The target is a septal ring lytic transglycosylase of the RlpA family, from Chitinophagaceae, and the binder is a nanobody.

Target sequence: MLGVSCKPRQHTAPSMPDIGSLGNEVGHAIIIPAILHGLTTASGEKYDSTRYTGAHKSLPFGTKVLVTHTLNGKTVTVKIIDRGLVGSGQVIALSKAAAMKLDTNKIISMPVRVRYQE

Starting nanobody: QVQLVESGGGLVQAGDSLRLSCAASGRGLKSYYDGWFRQAPGKERERVASIRWDGDPTDYADSVKGRFTISRDNAKRTLYLQMNTLKPEDTAVYYCAAVGEGGAFYWGQGTQVTVSS

Co-folded model of the target and the binder:
Amino acid sequence: MLGVSCKPRQHTAPSMPDIGSLGNEVGHAIIIPAILHGLTTASGEKYDSTRYTGAHKSLPFGTKVLVTHTLNGKTVTVKIIDRGLVGSGQVIALSKAAAMKLDTNKIISMPVRVRYQE
Amino acid sequence: QVQLVESGGGLVQAGDSLRLSCAASGRGLKSYYDGWFRQAPGKERERVASIRWDGDPTDYADSVKGRFTISRDNAKRTLYLQMNTLKPEDTAVYYCAAVGEGGAFYWGQGTQVTVSS
């Protein structure tokens, strides 16, 4: 078994500081309200609730983000197309389709980890 | 608590203009999105016009494009809908709506617009 001590988190490693270069946020995700479907987002793209997209306070538009539900381990990758909507303690707003991949119950807010390449 | 209150509805004739207002009351709503919706009897509520918190972009339903204009006065915390060249098919209850930070969502109580031919 490759006991890959998992790309060790090297302290000043020249290779890849996992956290610093890969962006890692923990908080809550909310669902983009359905009323916003079809409206133009900050990126100029329209919000389509059936696509895997999200809103983030600062990531460049087009950034792919891996979102993990921290209680059930389910994941979804979304493209950032919008700004705003998130408040205190919230790290991302997710399209309806993306949220459904993480939890099919009635969702108001879910605990997530967000990872991305800069 | 935030409340949205519409005003400016009424009975007018085809071809007339009307301006609707939507005032936000209560503690400051940090709005992400504002919009006007309408519902005619026996029909589903439909979006008429919308505006983002930064004033750009705006979106309009095809049926009102070129005739209706949405605008916002941030100092008065008021959303407007200027409706020109009204037609009988514009008859409906008009609602304002707001989506704030955190996904909070508010509707107004509605104001009736009736356009006679």

The site includes the target's helical I35 and L36, strand residues G38 to T41, and a loop stretch from D82 to G87. Numbering is sequential along each chain, not by an antibody scheme, and residues belong to the binder unless marked as the target's. Nothing here has been made or tested; all structures and binding effects are predicted. Each trial mutates the template, meaning the best design so far.

Q: P57 in CDR2 rests against target T40. What does P57V do?

A: It scores below the template, and no reliable pose emerges. Proline's ring may hold a backbone shape that valine cannot.

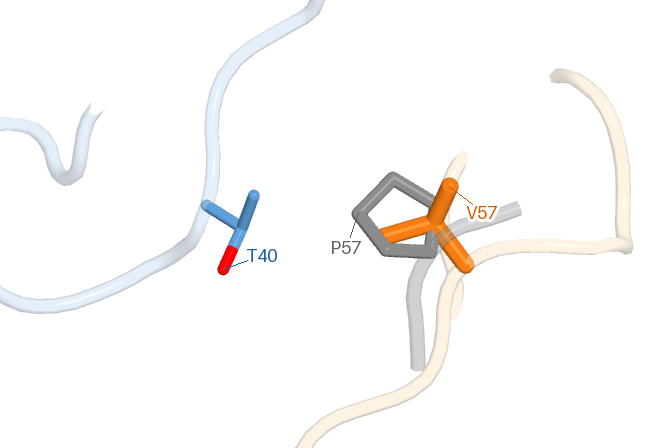
P57V overlaid on the template's pose near target T40, with the old side chain gray, the new orange and the target blue. Here and below, any dashes link polar atoms that lie close in one sampled model; the description keeps to bonds found in a majority of the models.

Q: Y32 in CDR1 contacts target L36, G84 and L85 and hydrogen-bonds to target D82. What happens when Y32F removes its hydroxyl?

A: The mutation is predicted to be neutral, so the template stays. Phenylalanine keeps only target G84 and L85, suggesting that the hydrogen bond is dispensable.

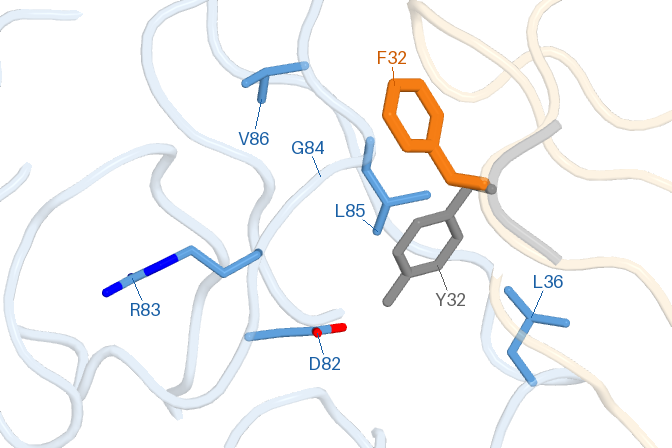
Y32F beside target L36, D82, G84 and L85.

Q: And Y32A, which takes the whole ring away from those same neighbors?

A: This is predicted to impair binding. Alanine reaches only target L85, and R52 loses its salt bridge to target D82. The ring probably both covers the target loop and supports that pairing.

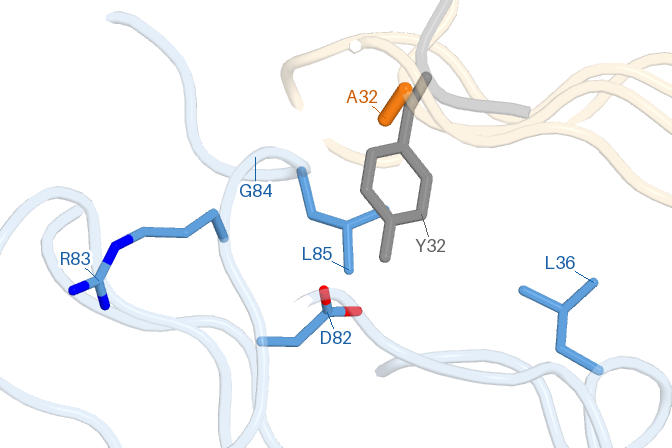
Y32A beside target L36, D82, G84 and L85.

Q: Next door in CDR1, Y33 lies against target L36 and L39. How does Y33F fare?

A: It scores above the template and is carried forward. Phenylalanine keeps both leucine contacts, while R52 gains one with target T41. A ring without a polar hydroxyl plausibly suits this greasy patch.

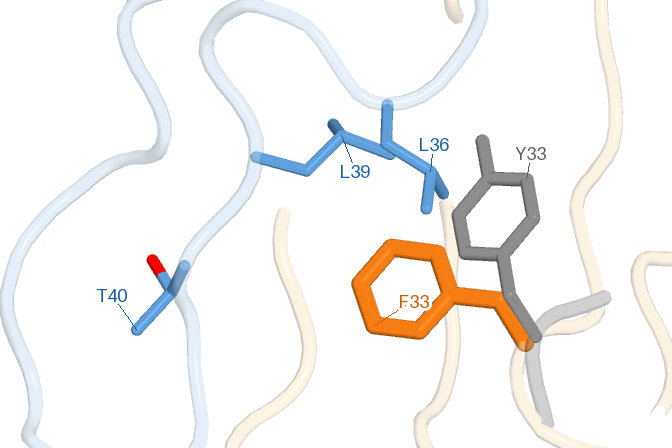
Y33F with target L36, L39 and T40.

Q: G102 in CDR3 forms a backbone-to-backbone hydrogen bond with target L85. What follows from G102S?

A: The variant scores far below the template and cannot be placed confidently on the target. The loop may depend on glycine's small size or backbone freedom.

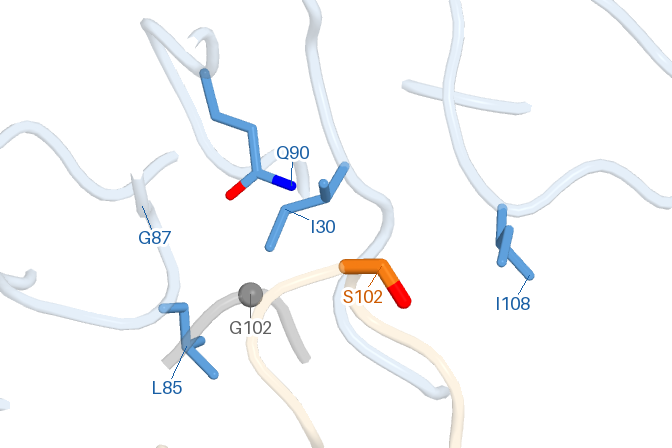
G102S near target I30, L85 and Q90.

Q: F105, also in CDR3, leans on target I35. What about the smaller side chain of F105V?

A: It is predicted to improve binding greatly, and joins the template. Valine meets target P33 as well as I35, and W53 in CDR2 now reaches target G84. A compact hydrophobic group may let the surfaces settle closer.

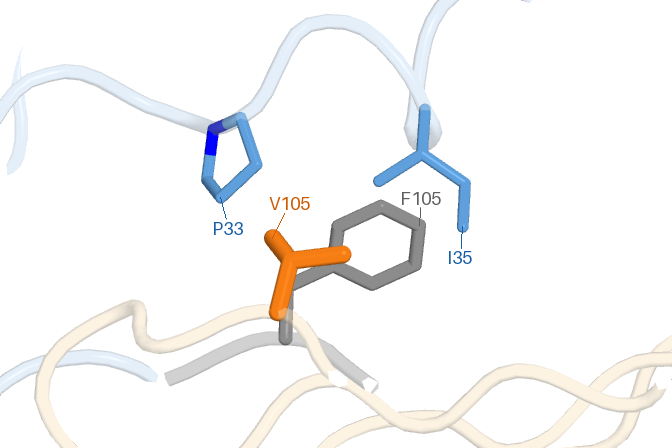
F105V with target P33 and I35.

Q: G103 in CDR3 only grazes target I30, P33 and L85. What does G103F bring?

A: It is predicted to be deleterious. The ring contacts target I30, P33, L36, G84 and A93, and Y32 gains a hydrogen bond to target R83's backbone. However, R52 leaves target A42 and W53 leaves target G84, so the bulk seems to displace existing packing.

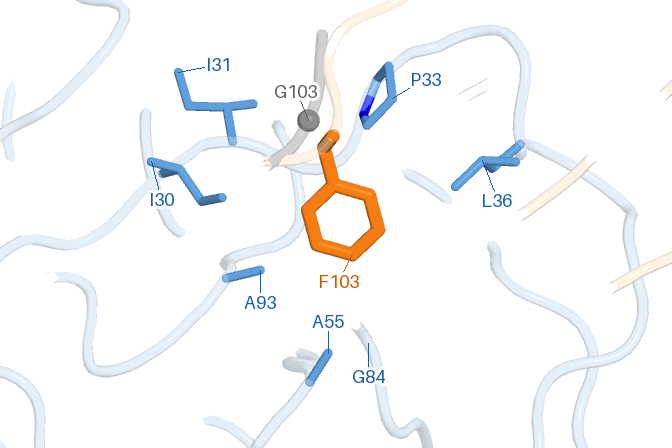
G103F among target I30, P33, L36, G84 and A93.

Q: R52 in CDR2 lies against target T41 and A42 and forms a salt bridge with target D82. How does R52T compare?

A: It scores far below the template, with no dependable pose. Threonine presumably lacks the reach and charge to pair with the aspartate.

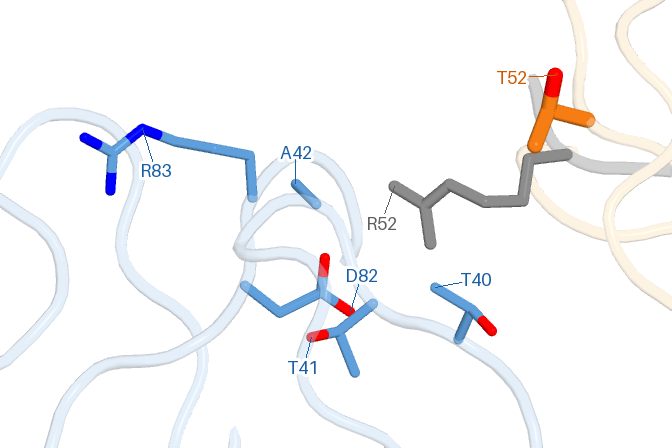
R52T overlaid on the template's pose near target T41, A42 and D82.

Q: Back at G103, with its faint contact to target I30, P33 and L85, what does G103R do?

A: It is predicted to impair binding severely. Arginine meets target I30, P33 and I108 and hydrogen-bonds to target I31's backbone, but W53 loses target G84. A bulky charged group probably fits these nonpolar surroundings poorly.

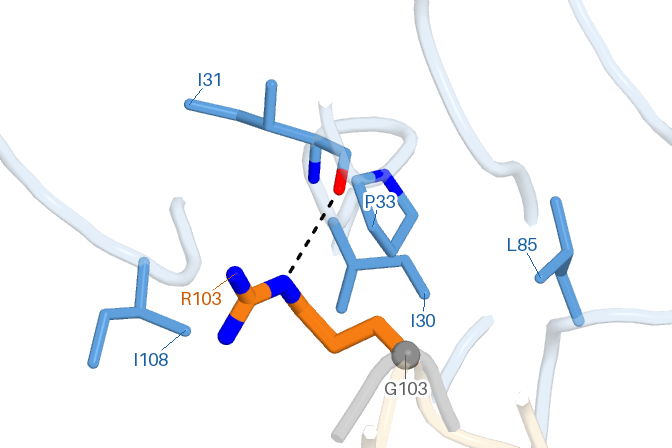
G103R among target I30, I31, P33 and I108.

Q: Suppose G102Y puts a ring on the glycine that bonds to target L85. What then?

A: The variant scores below the template. Tyrosine contacts target I30 and Q90, and V99 gains target P33, but these apparently fail to repay the loss of glycine and its backbone bond.

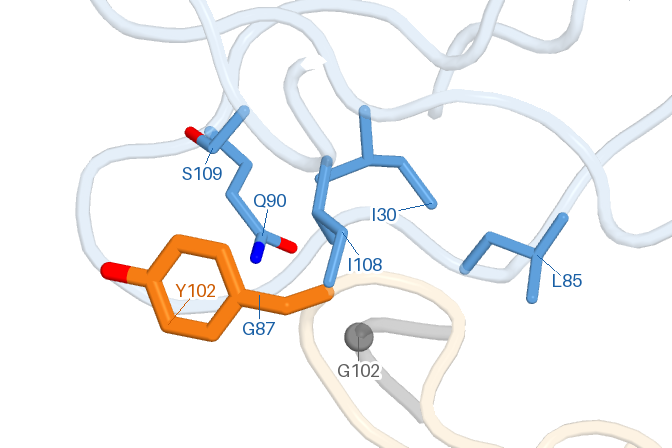
G102Y near target I30, L85 and Q90.

Q: R52S puts a small polar residue where arginine meets target T41, A42 and D82. What is the result?

A: The mutation is predicted to be strongly deleterious, and the pose is uncertain. Like threonine, serine cannot form the salt bridge, which is the likely cause.

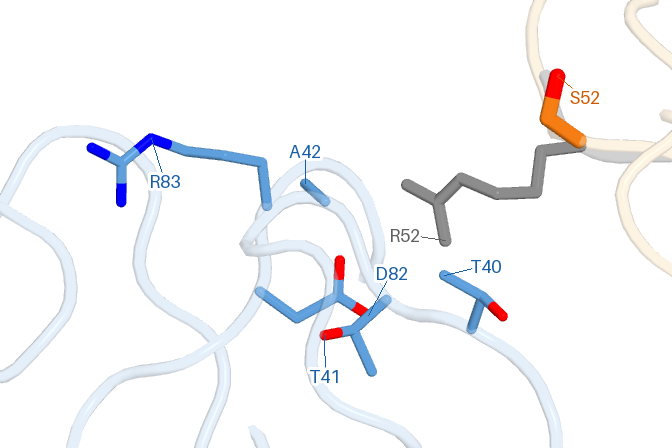
R52S overlaid on the template's pose near target T41, A42 and D82.

Q: How does G102Q, with its flexible polar side chain, fare at the backbone link to target L85?

A: It scores below the template. Glutamine merely brushes target I30, L85 and Q90, the link disappears, and D59 in CDR2 stops packing against target L39. The side chain seems to disturb the fit while offering little.

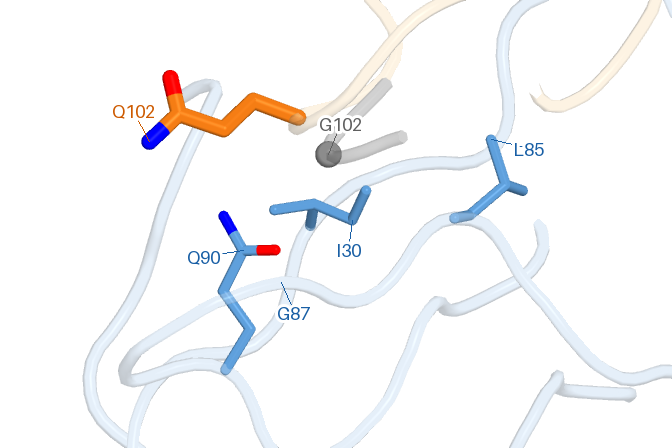
G102Q near target I30, L85 and Q90.

Q: G103P stiffens the loop where glycine skims target I30, P33 and L85. Which way does that go?

A: It is predicted to impair binding. Proline settles against target I30 and P33, but G102 loses its bond to target L85 and W53 its contact with target G84. That last loss, shared with phenylalanine and arginine, suggests that added bulk here shifts the binder.

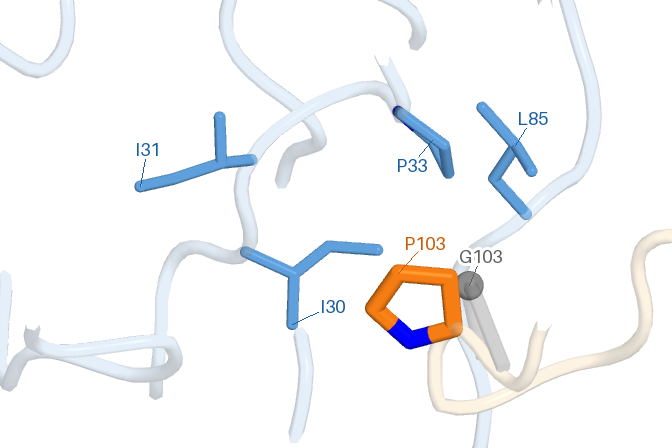
G103P with target I30, P33 and L85.

Q: What if G102T adds a branched side chain at the bond to target L85?

A: This is predicted to be deleterious. Threonine hardly reaches target I30 and Q90, and the bond is gone. V99 gains target P33 while R52 loses target A42, perhaps because a reshaped loop alters the seating.

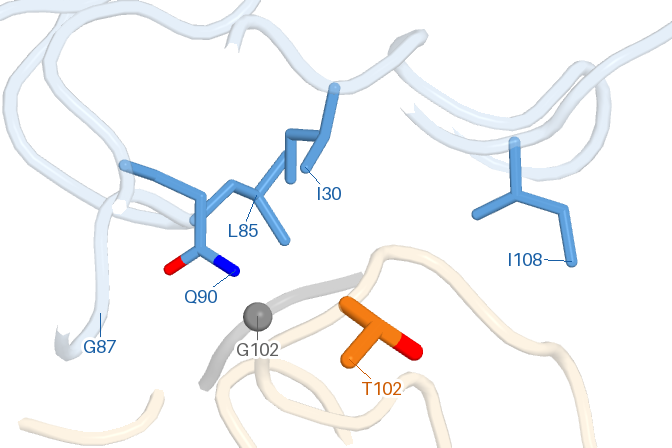
G102T near target I30, L85 and Q90.

Q: And G102P, which constrains that same backbone partner of target L85?

A: It scores far below the template. Proline touches target Q90, V99 gains target L36 and E101 gains target L85, yet the backbone bond and W53's contact with target G84 vanish. Proline's rigidity and missing amide hydrogen probably both count against it.

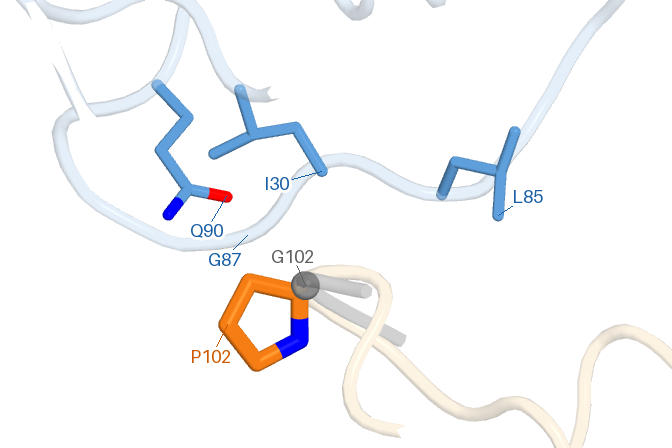
G102P near target I30, L85 and Q90.

Q: R52E reverses the charge that faces target T41, A42 and D82. What should we expect?

A: It is predicted to impair binding greatly, and no convincing pose results. Glutamate may repel the aspartate, although the uncharged replacements suggest that losing arginine is damaging enough.

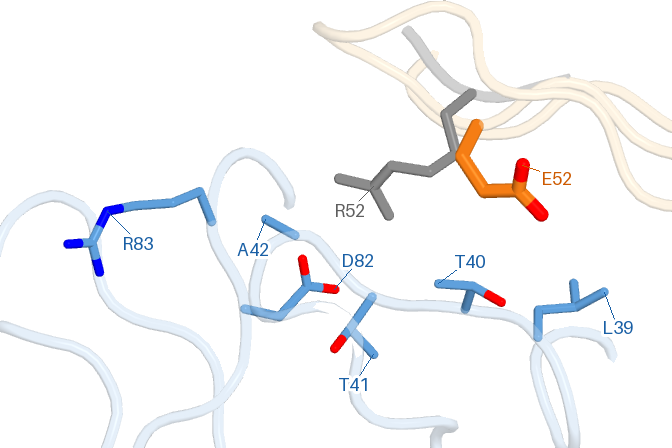
R52E overlaid on the template's pose near target T41, A42 and D82.

Q: A97, at the base of CDR3, makes only glancing contact with target I35. What does A97P do?

A: The variant scores far below the template. Proline has no lasting target contact, and the pose shifts: Y32 trades target L85 for target I30 and I32, V99 gains target P33, and G102 loses its backbone bond. Proline may redirect the whole loop.

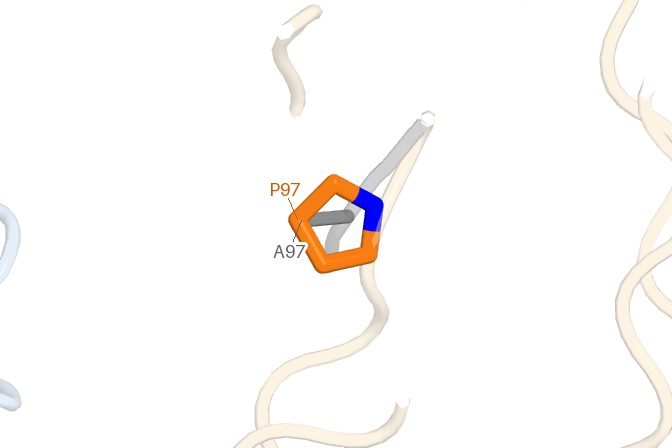
A97P, with the previous binder overlaid on the new pose.

Q: L29 in CDR1 has no persistent contact with the target. How does L29S turn out?

A: It is predicted to be beneficial and enters the template. Serine makes no persistent contact either, so the contacts do not explain the gain.

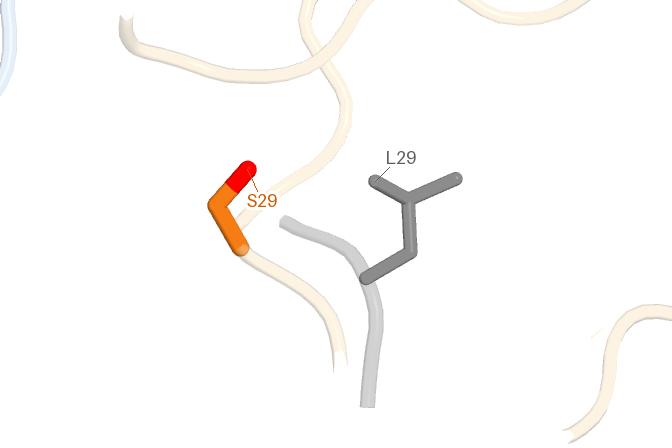
L29S, with no target residue near enough to draw.

Q: With S29 in place, G102 still bonds to target L85. What does G102S do in this setting?

A: It scores below the template. Serine keeps the backbone bond and adds a hydrogen bond to target Q90, but hydrogen bonds from framework R47 to target H37 and from D59 to target T40 are lost. Glycine's value thus seems to extend beyond its own bond to the overall fit.

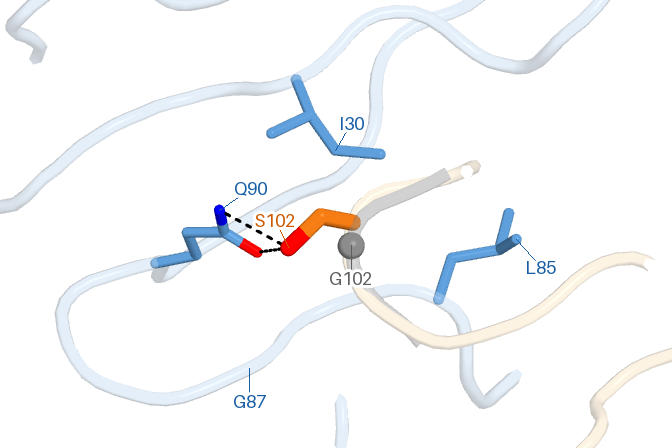
G102S in the S29 template, near target I30, L85 and Q90.

The best design overall is L29S+Y33F+F105V, which scores far above the start and has a confidently predicted interface.

Final nanobody: QVQLVESGGGLVQAGDSLRLSCAASGRGSKSYFDGWFRQAPGKERERVASIRWDGDPTDYADSVKGRFTISRDNAKRTLYLQMNTLKPEDTAVYYCAAVGEGGAVYWGQGTQVTVSS

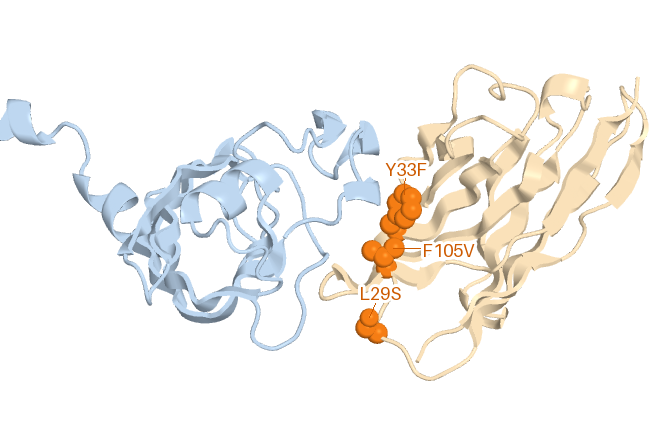
The final complex, with the target pale blue, the binder pale orange and the side chains of L29S+Y33F+F105V as orange spheres.

What does this target want from a binder? The predictions favor nonpolar side chains of fitting size around its helix: phenylalanine at binder position 33 against target L36 and L39, and compact valine at 105 against target P33 and I35. At the target's loop they favor an aromatic ring at binder position 32, with or without a hydroxyl, arginine at 52 paired with target D82, and glycine at 102 bonded to target L85. They also prefer proline to valine at 57, and serine to leucine at 29.

Other modelled contacts complete the interface, though no trial mutates them: framework F37 and W107 on target I35, W53 on target R83 and G84, and the hydrogen bonds of R47 and D59. The predictions argue against replacing R52, stripping the ring from Y32, putting proline at 97, or adding side chains at 102 and 103, even where these make new contacts.